# Mutating an antibody Fv against a putative pre-16S rRNA nuclease

Target, a putative pre-16S rRNA nuclease from Burkholderiaceae: MSVAPEREATLLAFDYGEKRIGVAVGNSLTKSARPLVVVQNRNRDYRFAELGKLIGEWKPDALVVGLPMHPDGTPHAMTQQAKRFGNQLNGRFNLPVTWVDERYSSVEAEAGVRSGVARAELLDAEAACIILQQYFEESGLPR

Starting Fv, with heavy (HC) and light (LC) chains each numbered sequentially: VH: EVQLQQSGPELEKPGASVKISCKASGYNFLSFTINWVKQSNGKSLEWIGNIYPLLDTASYNQKFKGRATLTVDKSSSTAYMQLKSLTSEDSAVYYCARFGDNSDAFDYWGQGTTLTVSS VL: DIQMTQSPASLSASVGETVTITCRASKNIDYELAWYQQKQGKSPQLLVYNANNLEEGVPSRFSGSGSGTQFSLKINSLQPEDFGSYYCQHSYIKPFTFGGGTKLEIK

Folding the sequences together gives this model.
């Protein structure tokens, strides 16, 4: 059943890592996502200056951050860091942040590595894209 | 050096509005949120809200939503807080503060603006 | 909202003593906690950020510790300039709430 279209929103999604942050961009109306860029996670000044440029350029309405977890729901080594990163985004840029539990994602990022795309930088941006795709799938689920 | 210079003391009547300014200098104004804090009776500190100047986006503590309005003037590096429908409970010292890039804390504060609401 | 419970509300101590102020969060805030000092008639000033990092210019006799829900500020060998009020605050998620404060007075 078709209803009136949702208000269009631009989203940025993030795959946070200690060395690199993958970024994807998407549109809530079309539910489309694409990899955008990888930001080096050199230090706090550098990463948030670069993220601020992206925020200024794309003017997203909302942000999405992947939340790594072990399959049994116990925290991954990066879980607290991803939570902290999302809170920093919210506090610094004043945009709503949703965390996406990566346990329920497809493994498409691993497929990119197996195909020999090669560089971890490319993988991180594709991982952010997968996170945003999962966000759209979960927000569209009945119930 | 980073400085936040606030406007001077205000005396208002109940039901009026007030607009307090916070002029920033010594850093890139657009890149840091400005947070507003109310201090009642020289003791209690309450976060009112903040604004990110680059995107002109504001967030509010629910207690102040609908009465407080946060704005910025990018060209003068100045943040403003407007508070309307004043009551005597709004008498307090109001601070602006910068959210620090390395600390995730309020690393620089304005000198404070005393608001007195009297009948 | 995350509530910050700070204790004690007031504390009397002598120069040279060591004191500890505690702050408890109602929810896990990881290490996203700051301590501020406010002297009579002045603005708050940042002392400690991210639970245990001293802000530039803060004497080493101050130290912060804790994570999760329990945090402490310790002041070794109190000096006359350390008397005033102290506040904790979290920056984990909005709203950024403060503890009720601790007034540290000279005995």
């Amino acid at each position: 059943m078709s209803v009136a279209p949702e208000r269009e929103a631009t989203l940025l999604a993030f795959d946070y890592g200690e060395k690199r942050i993958g970024v994807a961009v998407g549109n809530s109306l079309t539910k489309s996502a694409r990899p955008l860029v990888v930001v080096q996670n050199r230090n706090r000044d550098y990463r948030f200056a670069e993220l601020g440029k992206l925020i200024g350029e794309w003017k997203p309405d909302a942000l999405v951050v992947g939340l790594p977890m072990h399959p049994d729901g116990t925290p991954h080594a990066m879980t607290q860091q991803a939570k902290r990163f999302g809170n920093q985004l919210n506090g610094r840029f004043n945009l709503p942040v949703t965390w996406v539990d990566e346990r329920y994602s497809s493994v498409e990022a691993e497929a990119g590595v197996r195909s020999g795309v090669a560089r971890a930088e490319l993988l991180d941006a594709e991982a952010a894209c997968i996170i945003l795709q999962q966000y759209f799938e979960e927000s569209g689920l009945p119930r | 050096e980073v400085q936040l210079q606030q406007s001077g003391p205000e005396l208002e009547k109940p039901g009026a509005s007030v607009k307090i300014s916070c002029k920033a200098s010594g850093y890139n104004f657009l890149s840091f949120t400005i947070n507003w804090v109310k201090q009642s009776n020289g003791k209690s500190l309450e976060w009112i809200g903040n604004i990110y100047p680059l995107l002109d986006t504001a967030s509010y503590n629910q207690k102040f939503k609908g009465r407080a309005t946060l704005t910025v003037d990018k060209s003068s590096s100045t943040a403003y807080m407007q508070l309307k429908s004043l009551t005597s409970e709004d008498s307090a010292v109001y601070y602006c503060a910068r959210f620090g890039d390395n600390s995730d804390a309020f690393d620089y504060w304005g000198q404070g603006t005393t608001l007195t609401v009297s009948s | 909202d995350i509530q910050m419970t700070q204790s004690p509300a007031s504390l009397s101590a002598s120069v040279g003593e060591t004191v500890t102020i505690t702050c408890r969060a109602s929810k896990n805030i990881d290490y996203e906690l700051a301590w501020y000092q406010q002297k009579q008639g002045k603005s708050p000033q940042l002392l400690v950020y991210n639970a245990n990092n001293l802000e530039e210019g803060v004497p080493s006799r101050f130290s912060g510790s804790g994570s999760g829900t329990q945090f402490s500020l310790k002041i070794n060998s109190l000096q006359p300039e350390d008397f005033g009020s102290y506040y904790c605050q979290h920056s984990y998620i909005k709203p950024f709430t403060f503890g009720g404060g601790t007034k540290l007075e000279i005995k």

All structures and effects were computed, not measured experimentally.

## 1. HC p.Tyr52Ile and p.Asp104Gln

With these mutations, predicted engagement was severely impaired relative to the template (the best design so far). In the template, HC Tyr52 lay against target Arg92 and Phe93, while HC Asp104 formed salt bridges with target Arg44 and Arg92. The mutant had no reliable docked model, so losing either the ring or the charge could have been responsible.

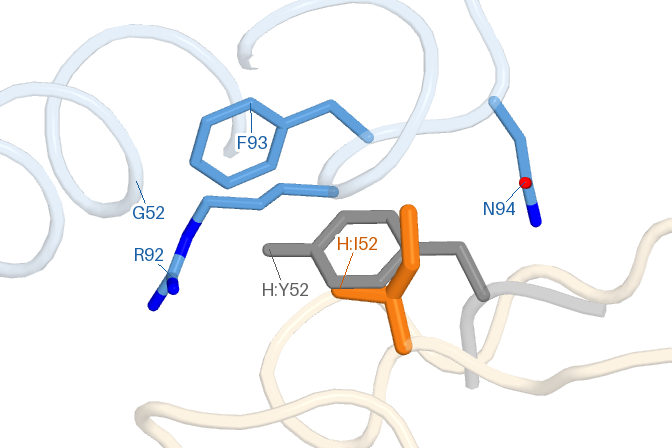
HC p.Tyr52Ile, old side chain gray and new orange, with target Arg92, Phe93 and Asn94 in blue. The close-ups each come from a single predicted structure, whose polar contacts are dashed; some don't hold up in repeat predictions, and the text doesn't count them.

## 2. HC p.Ser59Asn

This mutant was predicted to be far inferior to the template. Ser59, in CDR-H2, had hydrogen-bonded to target Asn94. No convincing complex emerged with asparagine, which suggested little room for a larger polar group there.

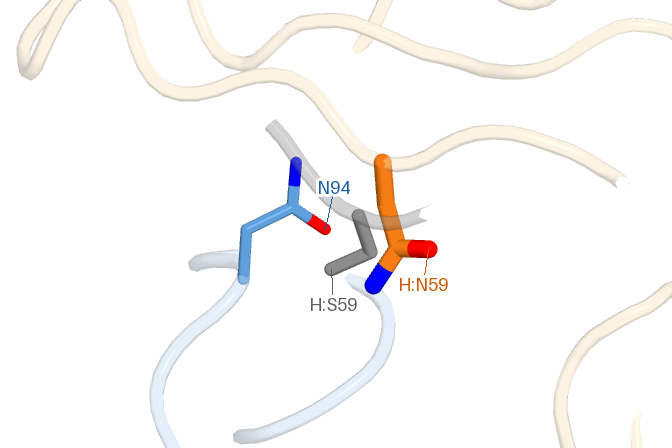
HC p.Ser59Asn beside target Asn94.

## 3. LC p.Asp30Glu and p.Tyr31Lys

These CDR-L1 mutations seemed inconsequential for predicted binding. Glu30, like the aspartate before it, only grazed the target. Lys31 lost the tyrosine's hydrogen bond and packing with target Arg84, so those contacts looked dispensable.

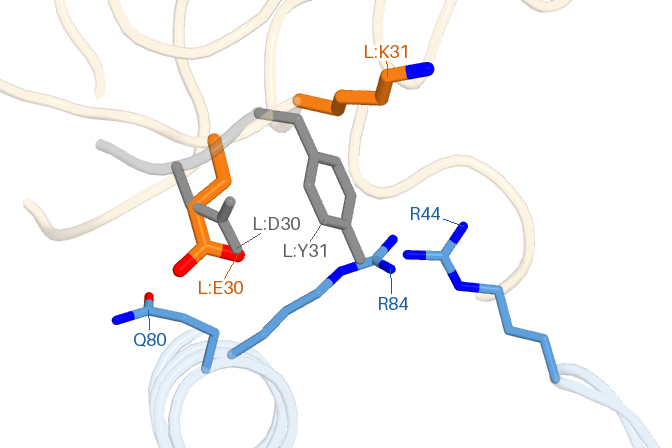
LC p.Asp30Glu and p.Tyr31Lys near target Arg44, Gln80 and Arg84.

## 4. HC p.Leu55Phe and p.Asn102Glu

Swapped into the template, this pair sharply weakened modelled binding. HC Leu55 had nestled against target Ile55 and Leu95, and HC Asn102 had a backbone hydrogen bond with target Arg44. Phenylalanine may have crowded the hydrophobic patch, but without a trustworthy pose neither mutation could be singled out.

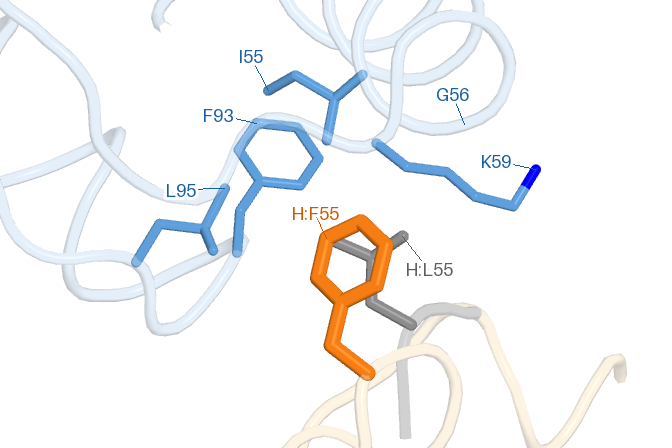
HC p.Leu55Phe among target Ile55, Phe93 and Leu95.

## 5. HC p.Ser31Arg

This mutation left the binder with tighter predicted binding, and the mutant became the template. Serine at this CDR-H1 position had made no lasting contact, whereas arginine reached target Lys53. Both are positive, so the benefit presumably came from reach and packing. HC Leu54 also gained packing on target Gly56, and HC Asp104 on target Arg44.

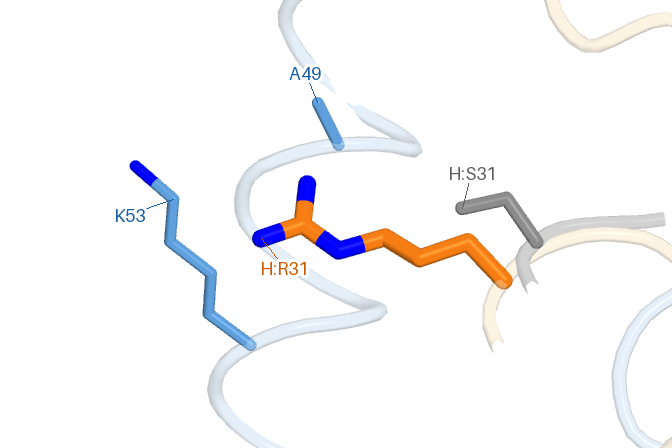
HC p.Ser31Arg with target Ala49 and Lys53.

## 6. LC p.Tyr31Gln

With glutamine here, predicted engagement was preserved, and the template stayed unchanged. The tyrosine had hydrogen-bonded to target Arg44 and Arg84 and leaned on the latter, while glutamine held on to neither. As in mutant 3, a well-connected residue proved replaceable.

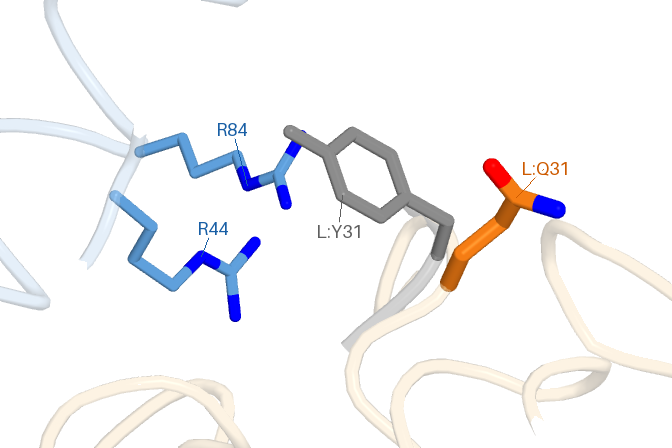
LC p.Tyr31Gln near target Arg44 and Arg84.

## 7. HC p.Ala58Ser and p.Asp104Thr

In predicted binding, this mutant fell far below the template. HC residue 58 just brushed target Asn94 either way. Thr104, short and neutral, lost both arginine salt bridges and a hydrogen bond to target Gln88, and HC Leu54 and Leu55 lost packing too. Together with mutant 1, this implicated the CDR-H3 aspartate, although it was never mutated alone.

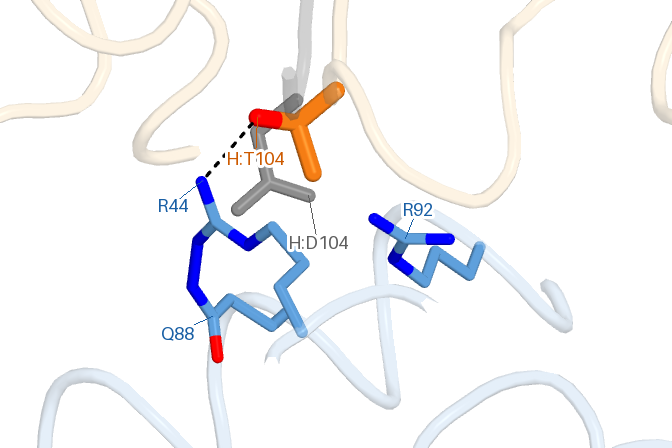
HC p.Asp104Thr facing target Arg44, Gln88 and Arg92.

## 8. HC p.Ala58His

Histidine appeared unfavorable to modelled binding. Like alanine, it hardly met target Asn94. HC Thr57 gained packing on that residue, while HC Asp104 lost its packing on target Arg44. The effect may have been indirect, as the histidine's own contacts did not explain it.

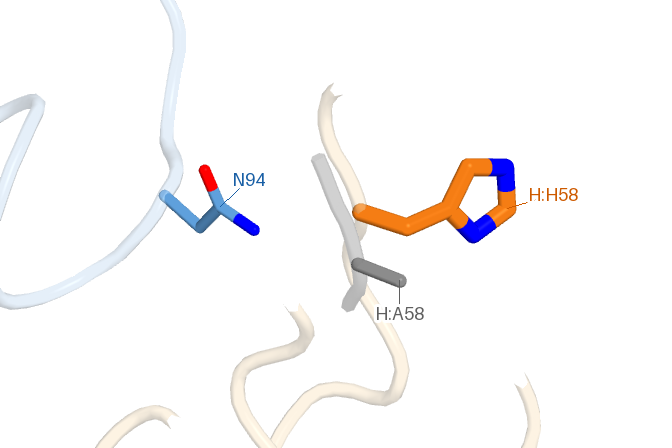
HC p.Ala58His beside target Asn94.

## 9. HC p.Thr57Lys and LC p.Glu32Asp

Together, these mutations boosted predicted binding and were carried forward. HC Lys57 kept the backbone hydrogen bond to target Asn94 and added packing along the target's Asn94–Leu95 loop. The shorter LC Asp32 gave up packing on target Arg84 but retained the salt bridge, and neighboring LC Asp30 now formed another. Either chain could have supplied the gain.

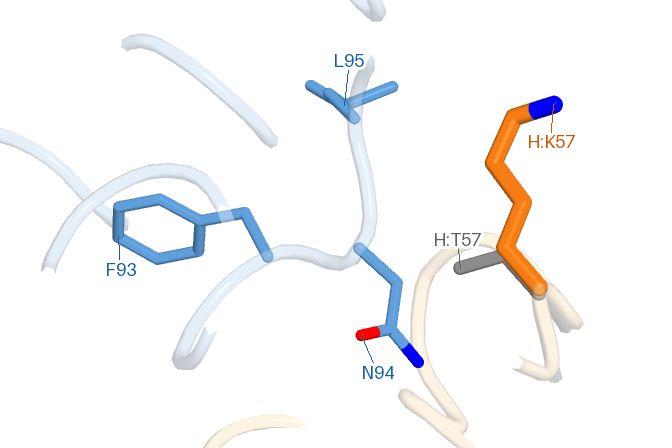
HC p.Thr57Lys along target Phe93, Asn94 and Leu95.

## 10. HC p.Tyr52Phe and p.Phe99Asp

This pair left the binder holding the target less tightly in the model. HC Phe52 still rested on target Phe93. HC Asp99 traded aromatic packing on target Arg92 for a salt bridge, but HC Asp101 lost its bonds to that arginine, and HC Ser59 its bond to target Asn94. The new acid may simply have displaced an existing partner, though the missing tyrosine hydroxyl could also have mattered.

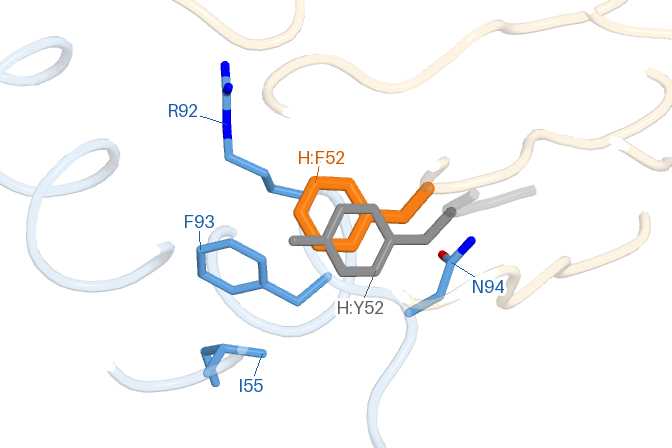
HC p.Tyr52Phe near target Ile55, Arg92 and Phe93.

## 11. HC p.Arg31Ile and p.Ala58Tyr

With these two, expected engagement was badly impaired. HC Arg31 had by now settled against target Ala49, which isoleucine did not reach, and HC Tyr58 only skimmed target Asn94. HC Thr33 and Leu55 also lost packing. Both mutations were suspect, given mutants 5 and 8.

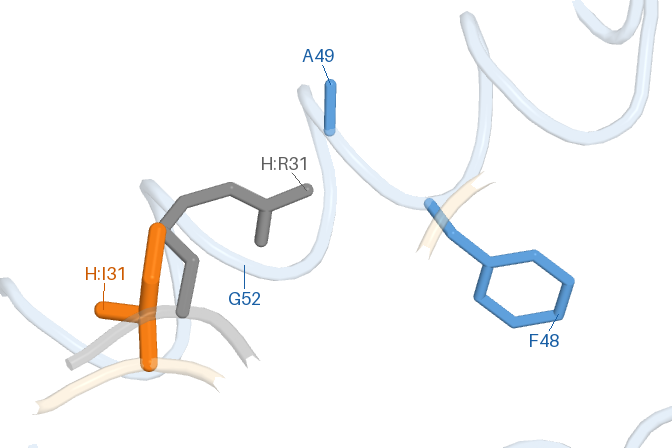
HC p.Arg31Ile near target Phe48, Ala49 and Gly52.

## 12. HC p.Asp101Lys and LC p.Phe96Tyr

This mutant was predicted to be superior to the template and replaced it. HC Asp101 had bonded to target Arg92 but sat close to the like-charged target Asp45. Lysine gave up those bonds and packed against Asp45, plausibly relieving repulsion. Target Arg92 gained hydrogen bonds with HC Thr33 and Gly100, while HC Ser59 lost its bond to target Asn94. LC residue 96 barely met target Gly91 in either form, but its contribution was not isolated.

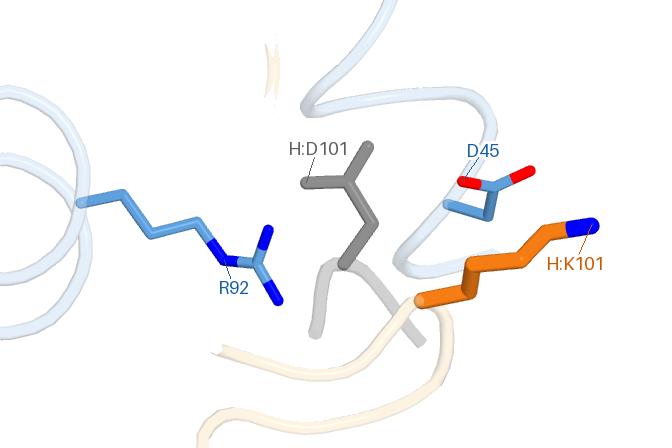
HC p.Asp101Lys with target Asp45 and Arg92.

## 13. HC p.Lys57Leu

Leucine seemed to make no real difference to predicted binding, so lysine stayed. Both made the backbone hydrogen bond to target Asn94 and packed on target Leu95, suggesting that aliphatic contact mattered here and charge did not.

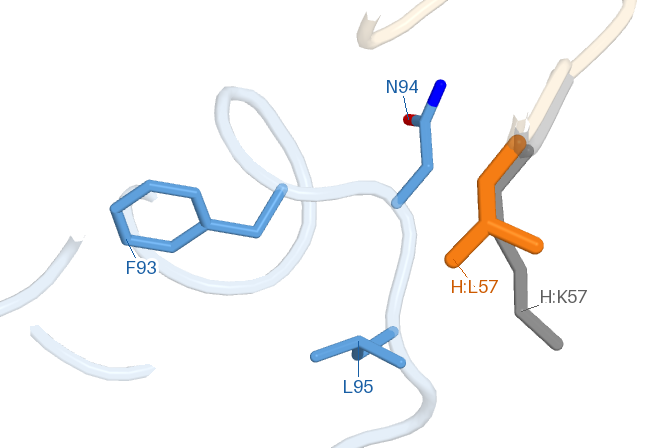
HC p.Lys57Leu along target Phe93, Asn94 and Leu95.

## 14. HC p.Asn50Tyr and p.Ser103Glu

Introduced together, these mutations drastically reduced modelled binding. HC Asn50 had hydrogen-bonded to target Gly91 and Asn94, and HC Ser103 had a backbone bond with target Arg92. No dependable pose was found, so crowding by either larger side chain remained a guess.

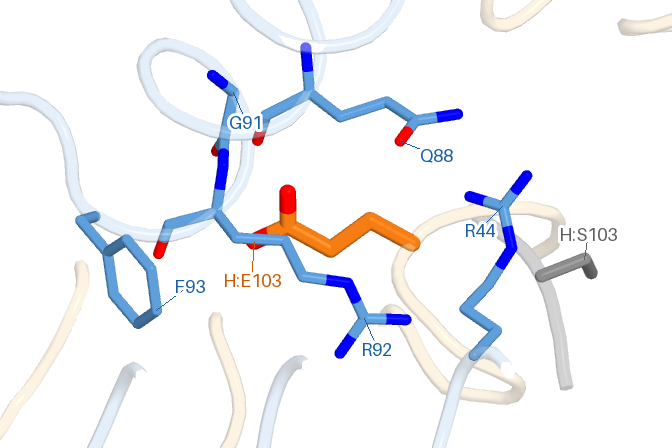
HC p.Ser103Glu, overlaid on the template's pose, near target Arg44, Gln88 and Arg92.

## The final design and what the target favored

Mutant 12 was the best overall, with a confidently modelled interface and far better predicted binding than the start. It carried HC p.Ser31Arg, p.Thr57Lys and p.Asp101Lys, plus LC p.Glu32Asp and p.Phe96Tyr.

Final sequence: VH: EVQLQQSGPELEKPGASVKISCKASGYNFLRFTINWVKQSNGKSLEWIGNIYPLLDKASYNQKFKGRATLTVDKSSSTAYMQLKSLTSEDSAVYYCARFGKNSDAFDYWGQGTTLTVSS VL: DIQMTQSPASLSASVGETVTITCRASKNIDYDLAWYQQKQGKSPQLLVYNANNLEEGVPSRFSGSGSGTQFSLKINSLQPEDFGSYYCQHSYIKPYTFGGGTKLEIK

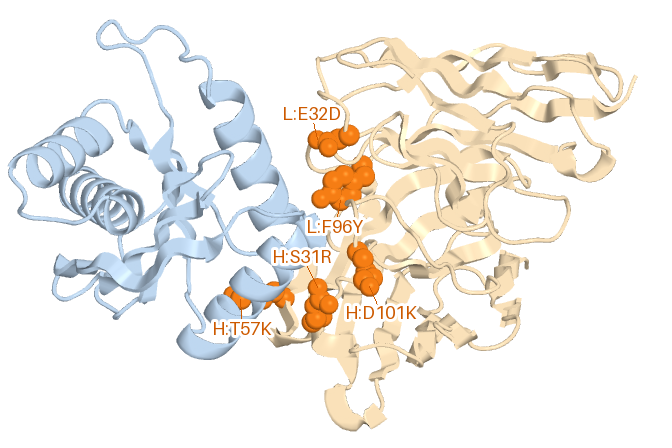
The final complex, target pale blue and binder pale orange, with mutated side chains as orange spheres.

The predictions favored charges matched to the target's helices: an aspartate at HC 104 between Arg44 and Arg92, acids at LC 30 and 32 for Arg84, and long basic residues at HC 31 and 101 near Asp45, with which Arg31 ended up salt-bridged. They also favored aromatics at HC 52 and 99 against target Phe93 and Arg92, leucine at HC 55, and lysine or leucine at HC 57 against target Leu95. Compact polar residues at HC 50, 59 and 103 suited the target's Gly91–Asn94 stretch, while LC 31 was tolerant.

The clearest things to avoid were asparagine at HC 59 and histidine at HC 58, each tested alone. Paired mutations also argued against neutralizing HC Asp104, shortening HC Arg31, or adding bulk at HC 50, 55, 58 or 103.